Biochemist: The target is a YqgF/RNase H-like domain-containing protein from Cyanobacteriota.

Target sequence: MTHPATPDLPSQGALAGLDPGRSKCGLVRTDRGRQQLLEALVIPPEQAWGRLEGWLLQGEVQAVILGNGTGSASWRRRLEPLAPVLLVEEHGSTLAARARFFELNPTRGWRRLLPQGLRQPPRDWDDVVAQLLLERLLGHPLAAAPPGGTLKRP

Starting binder sequence: MTPNERQAEEYLQRGLRAKSLDEVKRIATEWVAAARATGDPDYYFFAFRIGSSMILAWQAREEQQ

This is the structural model for those sequences.
């Protein structure tokens, strides 16, 4: 009996991670060794499609790891003709992503004195959700994408 | 020749004249966008597949040098 809907994860090469959303998507890609993110983005769905299409066209990622949230079926249908798509479950992701955000973006200055439960992330973190999907699939953390990672807003 | 076949031939000829990997990437990106605009999903997939193959061929040549 074949497994008709779920492709195997490619053994090598960069991966894209996508946390779909109606107004904003988290979109990330790894390096070829799957140890570091090269890009991490929070962008509208139309821009996410364009960026992901370009990555696939140019061979910058070999597969898409797609969260099973709102709109995932539409994304899966559009992407499957272009590349392997692996659908993964998003459970506990909001709390885990918030915690992961603060690991990747350590609090600076006087805000270090606040308990972690009172610190608010200064930006959307849909990209961290996408990163976490990849990390759970791969079984190891990914190093943060280059610059812009430390937040400056109150 | 259909309009899609004429468009494809024009992009392929531009690819043959390309002088760099960056130029081939731009040509393939433009072709995929043009194919998407036709509303023909089979043509879009064709342009995507062939455009991706052109980029891969150029990458392989640069890695040999």
């Amino acid at each position: 009996m074949t497994h008709p809907a779920t492709p195997d994860l490619p053994s090598q090469g960069a991966l894209a991670g996508l946390d779909p959303g109606r107004s904003k998507c988290g979109l990330v890609r790894t390096d070829r060794g799957r140890q570091q993110l090269l890009e991490a983005l929070v962008i509208p769905p139309e821009q996410a499609w364009g960026r992901l299409e370009g990555w696939l066209l140019q061979g910058e990622v070999q597969a898409v790891i797609l969260g099973n949230g709102t709109g995932s079926a539409s994304w899966r249908r559009r992407l499957e003709p272009l590349a392997p798509v692996l659908l993964v479950e998003e459970h506990g992701s909001t709390l885990a992503a918030r915690a992961r955000f603060f690991e990747l973006n350590p609090t600076r200055g006087w805000r270090r004195l606040l308990p972690q439960g009172l610190r608010q992330p200064p930006r959307d973190w849909d990209d961290v959700v996408a990163q976490l999907l990849l990390e759970r699939l791969l079984g190891h953390p990914l190093a943060a994408a280059p610059p812009g990672g430390t937040l400056k807003r109150p | 020749m259909t309009p899609n076949e004429r468009q494809a031939e024009e992009y392929l000829q531009r690819g043959l004249r390309a002088k760099s990997l960056d130029e081939v990437k731009r040509i393939a990106t433009e072709w995929v966008a043009a194919a998407r605009a036709t509303g023909d999903p089979d043509y879009y997939f064709f342009a995507f597949r062939i455009g991706s193959s052109m980029i891969l061929a150029w990458q392989a040549r640069e890695e040999q040098q």

Structural biologist: All structures and outcomes here are computed predictions, with no binding measurements behind them.

Biochemist: What happens with p.Ala28Gly + p.Phe48Trp in the binder?

Structural biologist: Ala28 in helix 2 grazes the target's Leu57, while Phe48 in helix 3 rests against its Leu56, Leu57 and Leu82. The variant is a poorer predicted binder, with no reliable placement. Glycine may loosen the helix, or tryptophan may be too bulky.

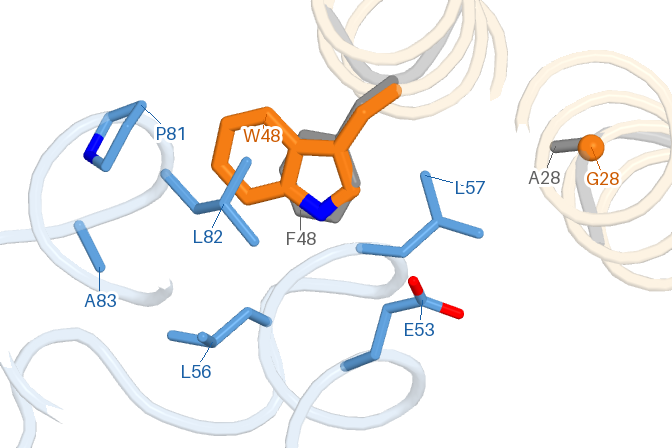
Binder changes p.Ala28Gly + p.Phe48Trp are overlaid on the parent's pose, with old side chains gray, new ones orange and target residues, including Leu56, Leu57 and Leu82, blue. Throughout, dashed lines are the polar contacts of just the one model drawn; the description keeps to bonds found in a majority of the models.

Biochemist: And p.Gly51Leu?

Structural biologist: Gly51 in helix 3 just brushes target Leu57. Leucine makes a poorer predicted binder whose docking is uncertain, perhaps because there is little room for a side chain.

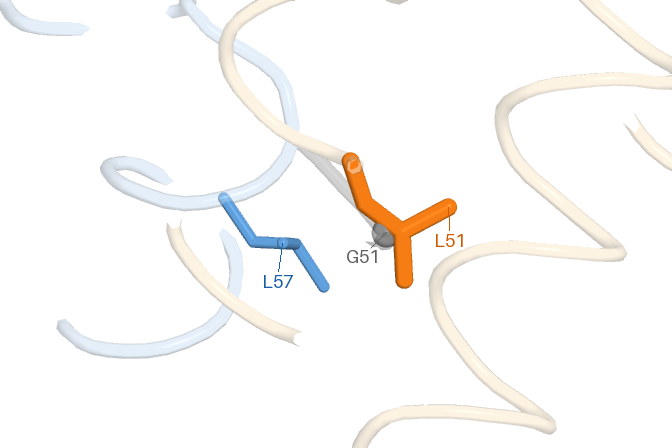
The change p.Gly51Leu appears beside target Leu57.

Biochemist: What about p.Tyr44Met + p.Gln59Val?

Structural biologist: Both sit in helix 3. Tyr44 hydrogen-bonds to the target's Glu53 and leans on its Leu82, while Gln59 skims target Gln58. This is a poorer predicted binder, lacking a dependable pose. Losing the tyrosine hydroxyl could matter, as could valine's low helix propensity.

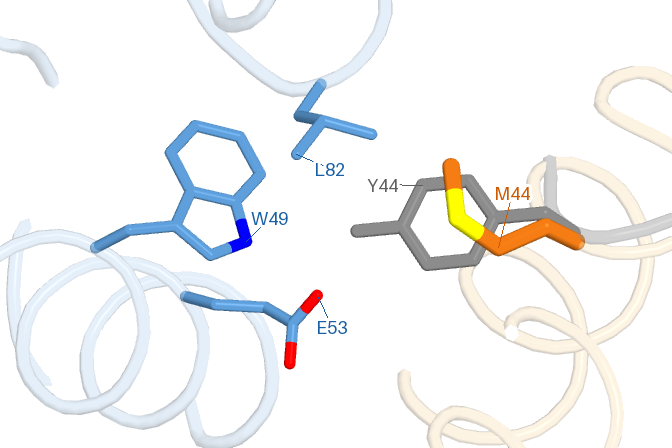
Overlaid on the parent's pose, p.Tyr44Met is shown with target Trp49, Glu53 and Leu82.

Biochemist: How does p.Phe48Ile fare?

Structural biologist: It replaces the ring lying against the three target leucines, and gives a poorer predicted binder. No clear pose emerges. Hydrophobicity alone seems insufficient, since isoleucine has that but lacks the ring's reach and flat face.

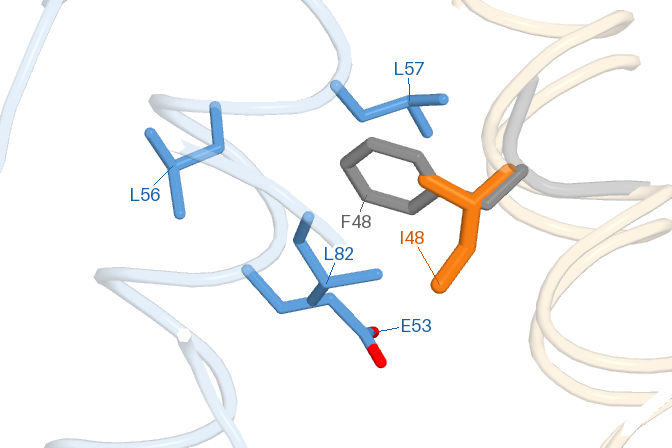
Target Glu53, Leu56, Leu57 and Leu82 surround p.Phe48Ile, overlaid on the parent's pose.

Biochemist: The next round is p.Pro3Arg + p.Ala28Met.

Structural biologist: Pro3 in helix 1 has no lasting target contact, and Ala28 grazes target Leu57. The pair yields a better predicted binder and becomes the parent sequence, on which further changes are made. Arg3 has no lasting contact either, and Met28 still only grazes that leucine, so the contacts don't explain the gain or show which change matters.

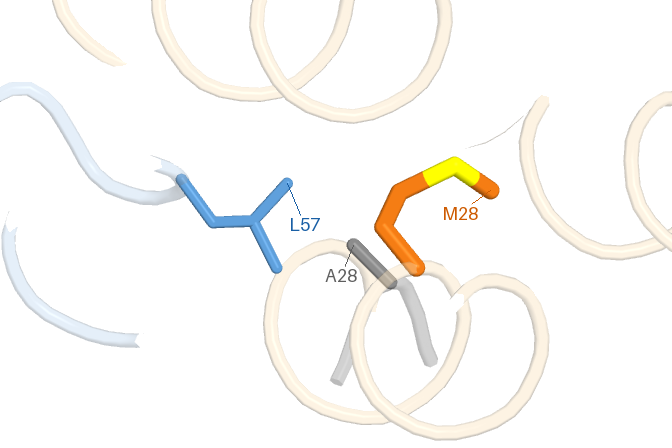
The change p.Ala28Met is drawn with target Leu57.

Biochemist: What does p.Lys25Glu do?

Structural biologist: Lys25 in helix 2 lies along target Gln58. Reversing its charge makes a far poorer predicted binder, with no trustworthy placement. Lysine's length or positive charge may be needed here.

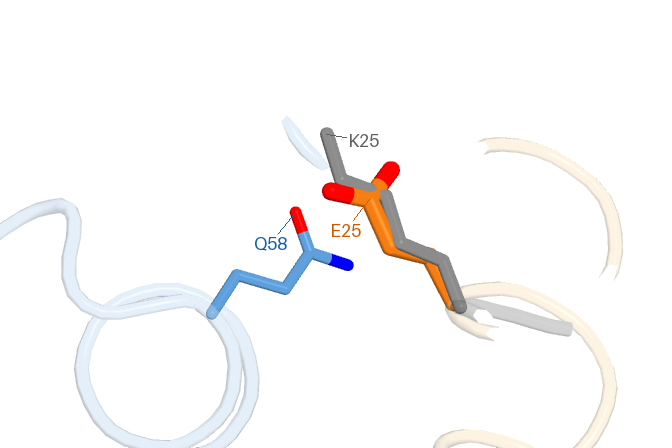
Target Gln58 is shown beside p.Lys25Glu.

Biochemist: And p.Arg36Val + p.Ile55Asn?

Structural biologist: Arg36 in helix 2 forms a salt bridge with target Glu53, and Ile55 in helix 3 covers target Leu57 and Gln58. The result is a poorer predicted binder. Asn55 hydrogen-bonds to that leucine's backbone and still meets the glutamine, but the salt bridge disappears, as does a hydrogen bond from binder Ser52. New contacts elsewhere apparently fail to compensate.

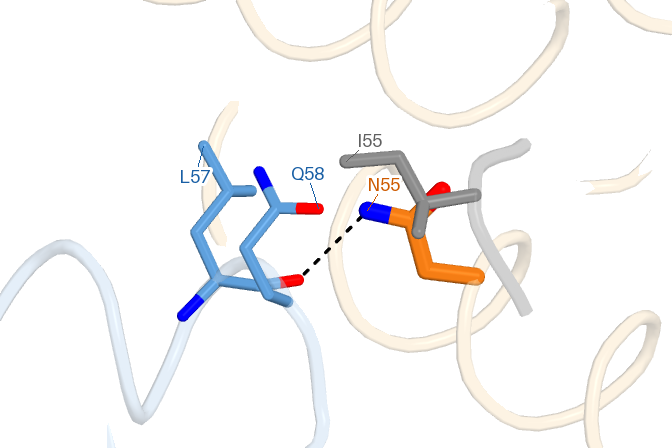
The change p.Ile55Asn appears with target Leu57 and Gln58.

Biochemist: What comes of p.Met28His?

Structural biologist: Met28 only skims target Leu57. With histidine, the design is a poorer predicted binder. His28 presses against that leucine and hydrogen-bonds to its backbone, but binder Ser52 and Ile55 lose their hold on it. That shift may outweigh new hydrogen bonds to target Gln58 and Arg32.

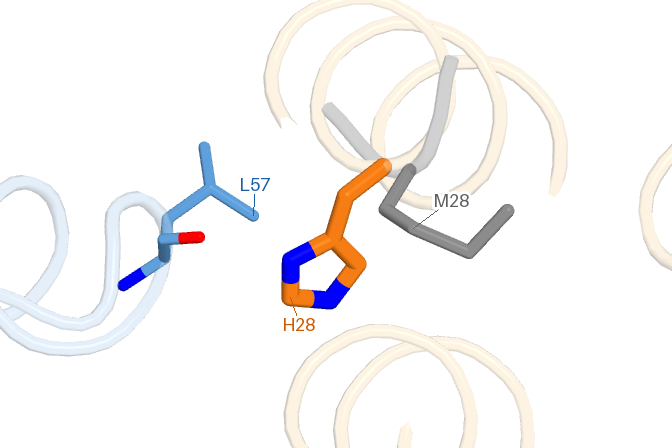
Target Leu57 is shown with p.Met28His, the parent overlaid on the new pose.

Biochemist: How about p.Phe48Ala + p.Glu63Arg?

Structural biologist: Phe48 sits on the target's leucine cluster, and Glu63, late in helix 3, hardly reaches target Arg32. A far poorer predicted binder results, without a credible pose. Alanine probably leaves a cavity, and the two arginines may repel each other.

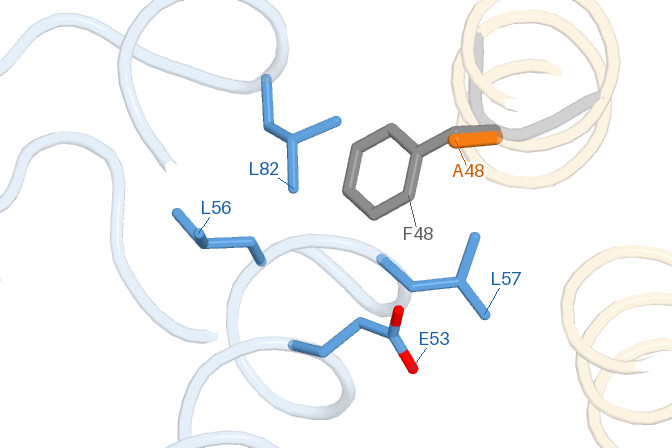
Overlaid on the parent's pose, p.Phe48Ala faces target Glu53, Leu56, Leu57 and Leu82.

Biochemist: And p.Lys25Thr + p.Ser52Phe?

Structural biologist: Lys25 contacts target Gln58, while Ser52 in helix 3 touches target Leu57 and hydrogen-bonds to its backbone. This variant is a far poorer predicted binder and cannot be placed reliably. Phenylalanine's side chain cannot make that bond and threonine lacks lysine's reach, so either could be responsible.

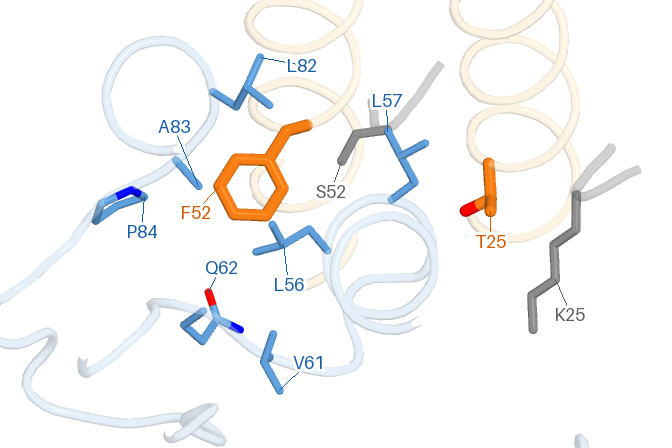
The changes p.Lys25Thr + p.Ser52Phe appear with target residues including Leu56, Leu57 and Gln62.

Biochemist: What happens with p.Phe48Tyr?

Structural biologist: It adds just a hydroxyl to the ring facing the target leucines. That makes a far poorer predicted binder, with its docking unresolved. Burying a polar group without a partner is a plausible cost.

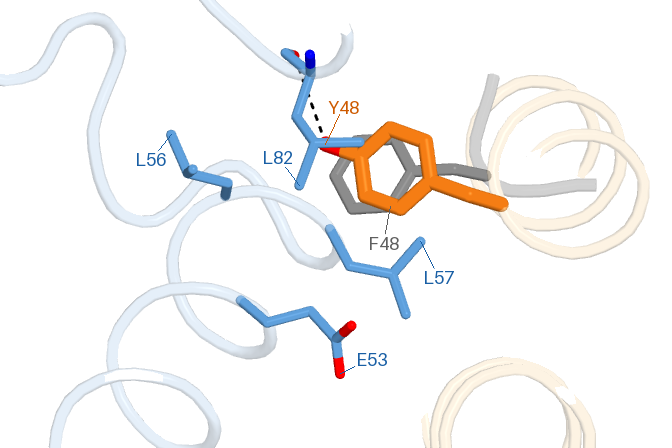
Target Glu53, Leu56, Leu57 and Leu82 are drawn around p.Phe48Tyr.

Biochemist: The next round is p.Ser52Arg.

Structural biologist: Serine's contacts here are with target Leu57 alone. Arginine gives a far better predicted binder, which becomes the parent sequence. Arg52 lies against target Leu56 and Leu57 and hydrogen-bonds to the backbones of target Leu56 and Gln62. Its long stem likely suits the leucines while its tip reaches backbone carbonyls. Binder Thr29 also gains a hydrogen bond to target Gln58, and binder Glu63 a salt bridge with target Arg32.

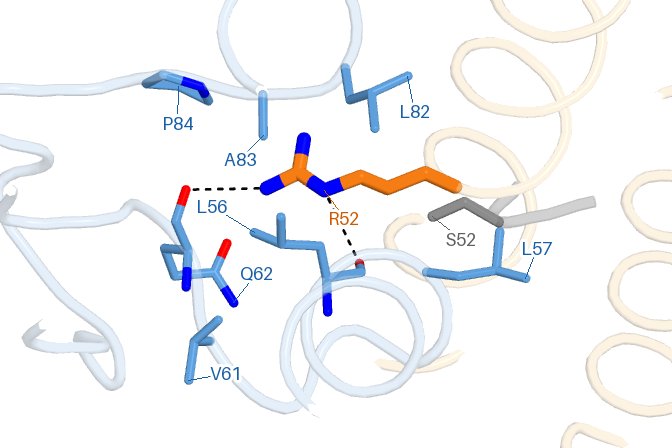
The change p.Ser52Arg is shown with target residues including Leu56, Leu57 and Gln62.

Biochemist: And p.Arg52Leu?

Structural biologist: That removes the arginine spanning target Leu56, Leu57 and Gln62, leaving a far poorer predicted binder. Leu52 touches only target Leu57 and makes neither backbone bond, which suggests that arginine's reach and polar tip matter.

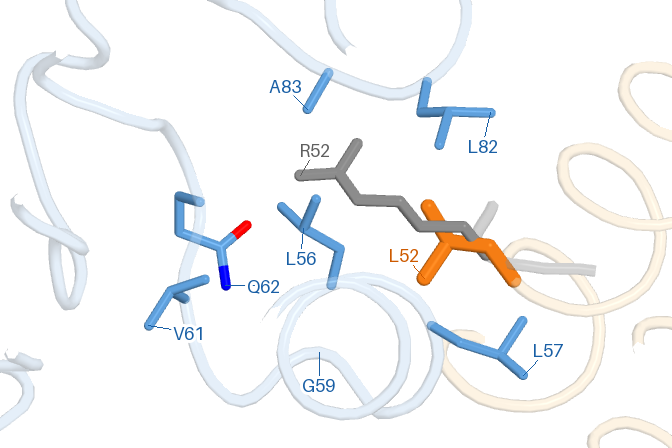
Target residues including Leu56, Leu57 and Gln62 appear around p.Arg52Leu.

Biochemist: What about p.Phe48Gln?

Structural biologist: Phe48 now contacts target Glu53 as well as the three leucines. The glutamine version is a far poorer predicted binder, with no convincing pose. A polar amide presumably cannot replace a ring on this greasy patch.

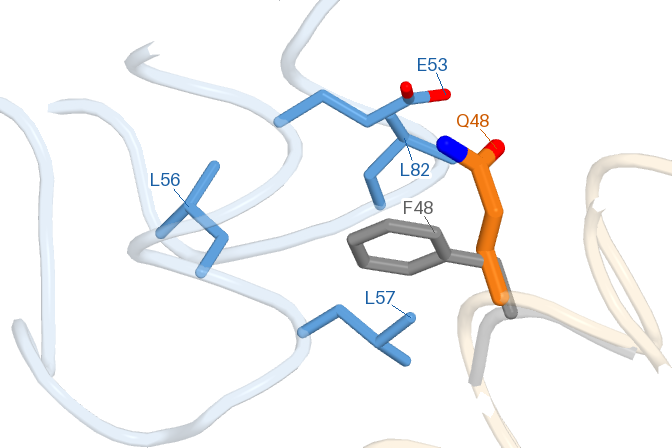
Overlaid on the parent's pose, p.Phe48Gln appears with target Glu53, Leu56, Leu57 and Leu82.

Biochemist: How does p.Arg36His + p.Gln59Tyr fare?

Structural biologist: Arg36 pairs with target Glu53, and Gln59 now hydrogen-bonds to the backbone of target Gln58. Together the changes make a far poorer predicted binder of uncertain placement. Histidine, shorter and mostly neutral, probably cannot keep the salt bridge, though tyrosine's bulk could also contribute.

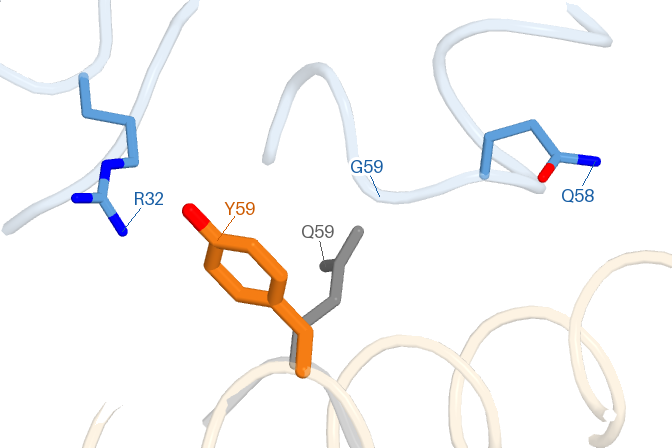
Target Arg32, Gln58 and Gly59 are shown with p.Gln59Tyr, overlaid on the parent's pose.

Biochemist: What does p.Glu63Tyr do?

Structural biologist: Glu63 holds a salt bridge with target Arg32. The variant is a better predicted binder and becomes the parent sequence. Tyr63 rests against the same arginine. Aromatic rings pair well with arginine's flat, charged group, which may be worth more here than the salt bridge.

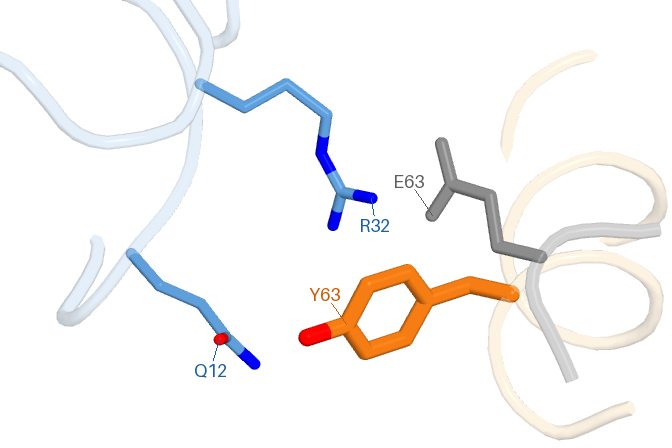
The change p.Glu63Tyr appears with target Gln12 and Arg32.

Biochemist: And p.Gln64Ala?

Structural biologist: Gln64, at the end of helix 3, has no persistent target contact. Alanine makes about as good a predicted binder, so the parent sequence stays. Ala64 has no persistent contact either, which probably explains the indifference.

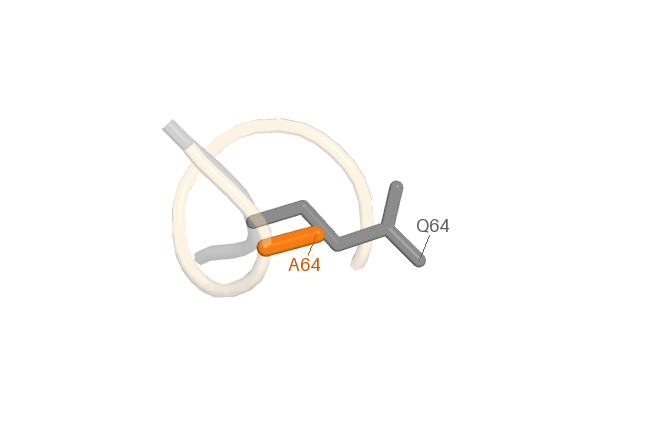
The change p.Gln64Ala is shown with no target residue near enough to draw.

Biochemist: What about p.Met28His on this parent sequence?

Structural biologist: Met28 still just brushes target Leu57. This time histidine gives a far poorer predicted binder. It again contacts that leucine and bonds to its backbone, but binder Ile55 loses the leucine, and binder Gln59 loses target Gln58 and Gly59. Despite added contacts from binder Arg49 and Arg52, histidine seems to unseat part of helix 3.

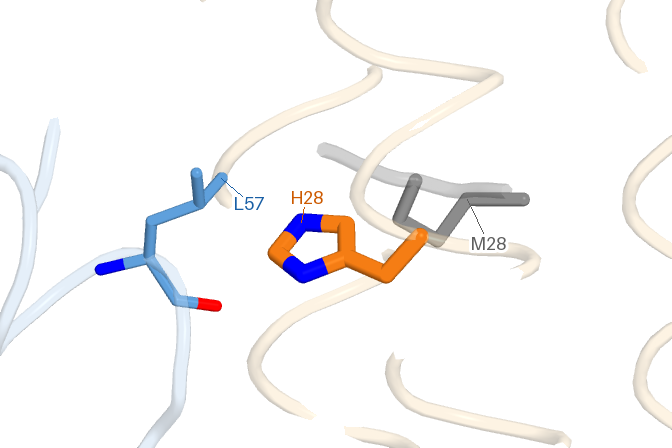
Target Leu57 is drawn beside p.Met28His.

Biochemist: Which design comes out best overall?

Structural biologist: The one carrying p.Pro3Arg + p.Ala28Met + p.Ser52Arg + p.Glu63Tyr. It is a far better predicted binder than the start, with a confidently modelled interface.

Its sequence: MTRNERQAEEYLQRGLRAKSLDEVKRIMTEWVAAARATGDPDYYFFAFRIGRSMILAWQAREYQQ

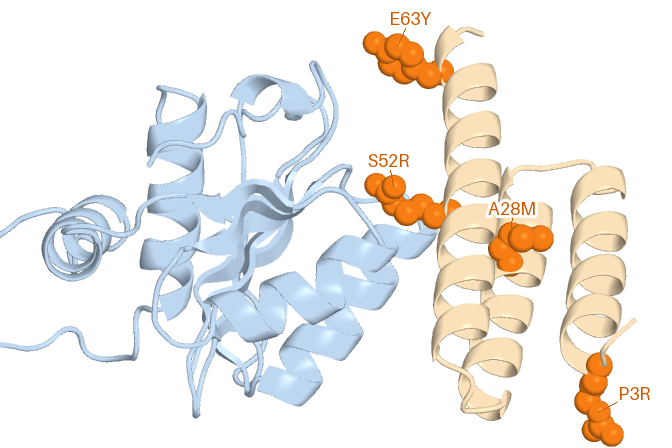
The whole final complex shows the target in pale blue and the binder in pale orange, with side chains that differ from the start as orange spheres.

Biochemist: So what does this target want from a binder?

Structural biologist: The predictions favor a close hydrophobic fit over the target's Leu56, Leu57 and Leu82, ringed by polar contacts. On the binder, single changes support phenylalanine at 48 for that patch, arginine at 52 to reach the target backbone, lysine at 25 beside target Gln58, and tyrosine at 63 against target Arg32. Paired changes suggest, less firmly, keeping binder Arg36 and Tyr44 for target Glu53, and binder Ile55 and Gln59 around target Gln58.

The predictions disfavor reshaping the ring or adding polarity at binder position 48, leucine at 51 or 52, glutamate at 25, and histidine at 28, where an extra hydrogen bond comes with lost contacts nearby.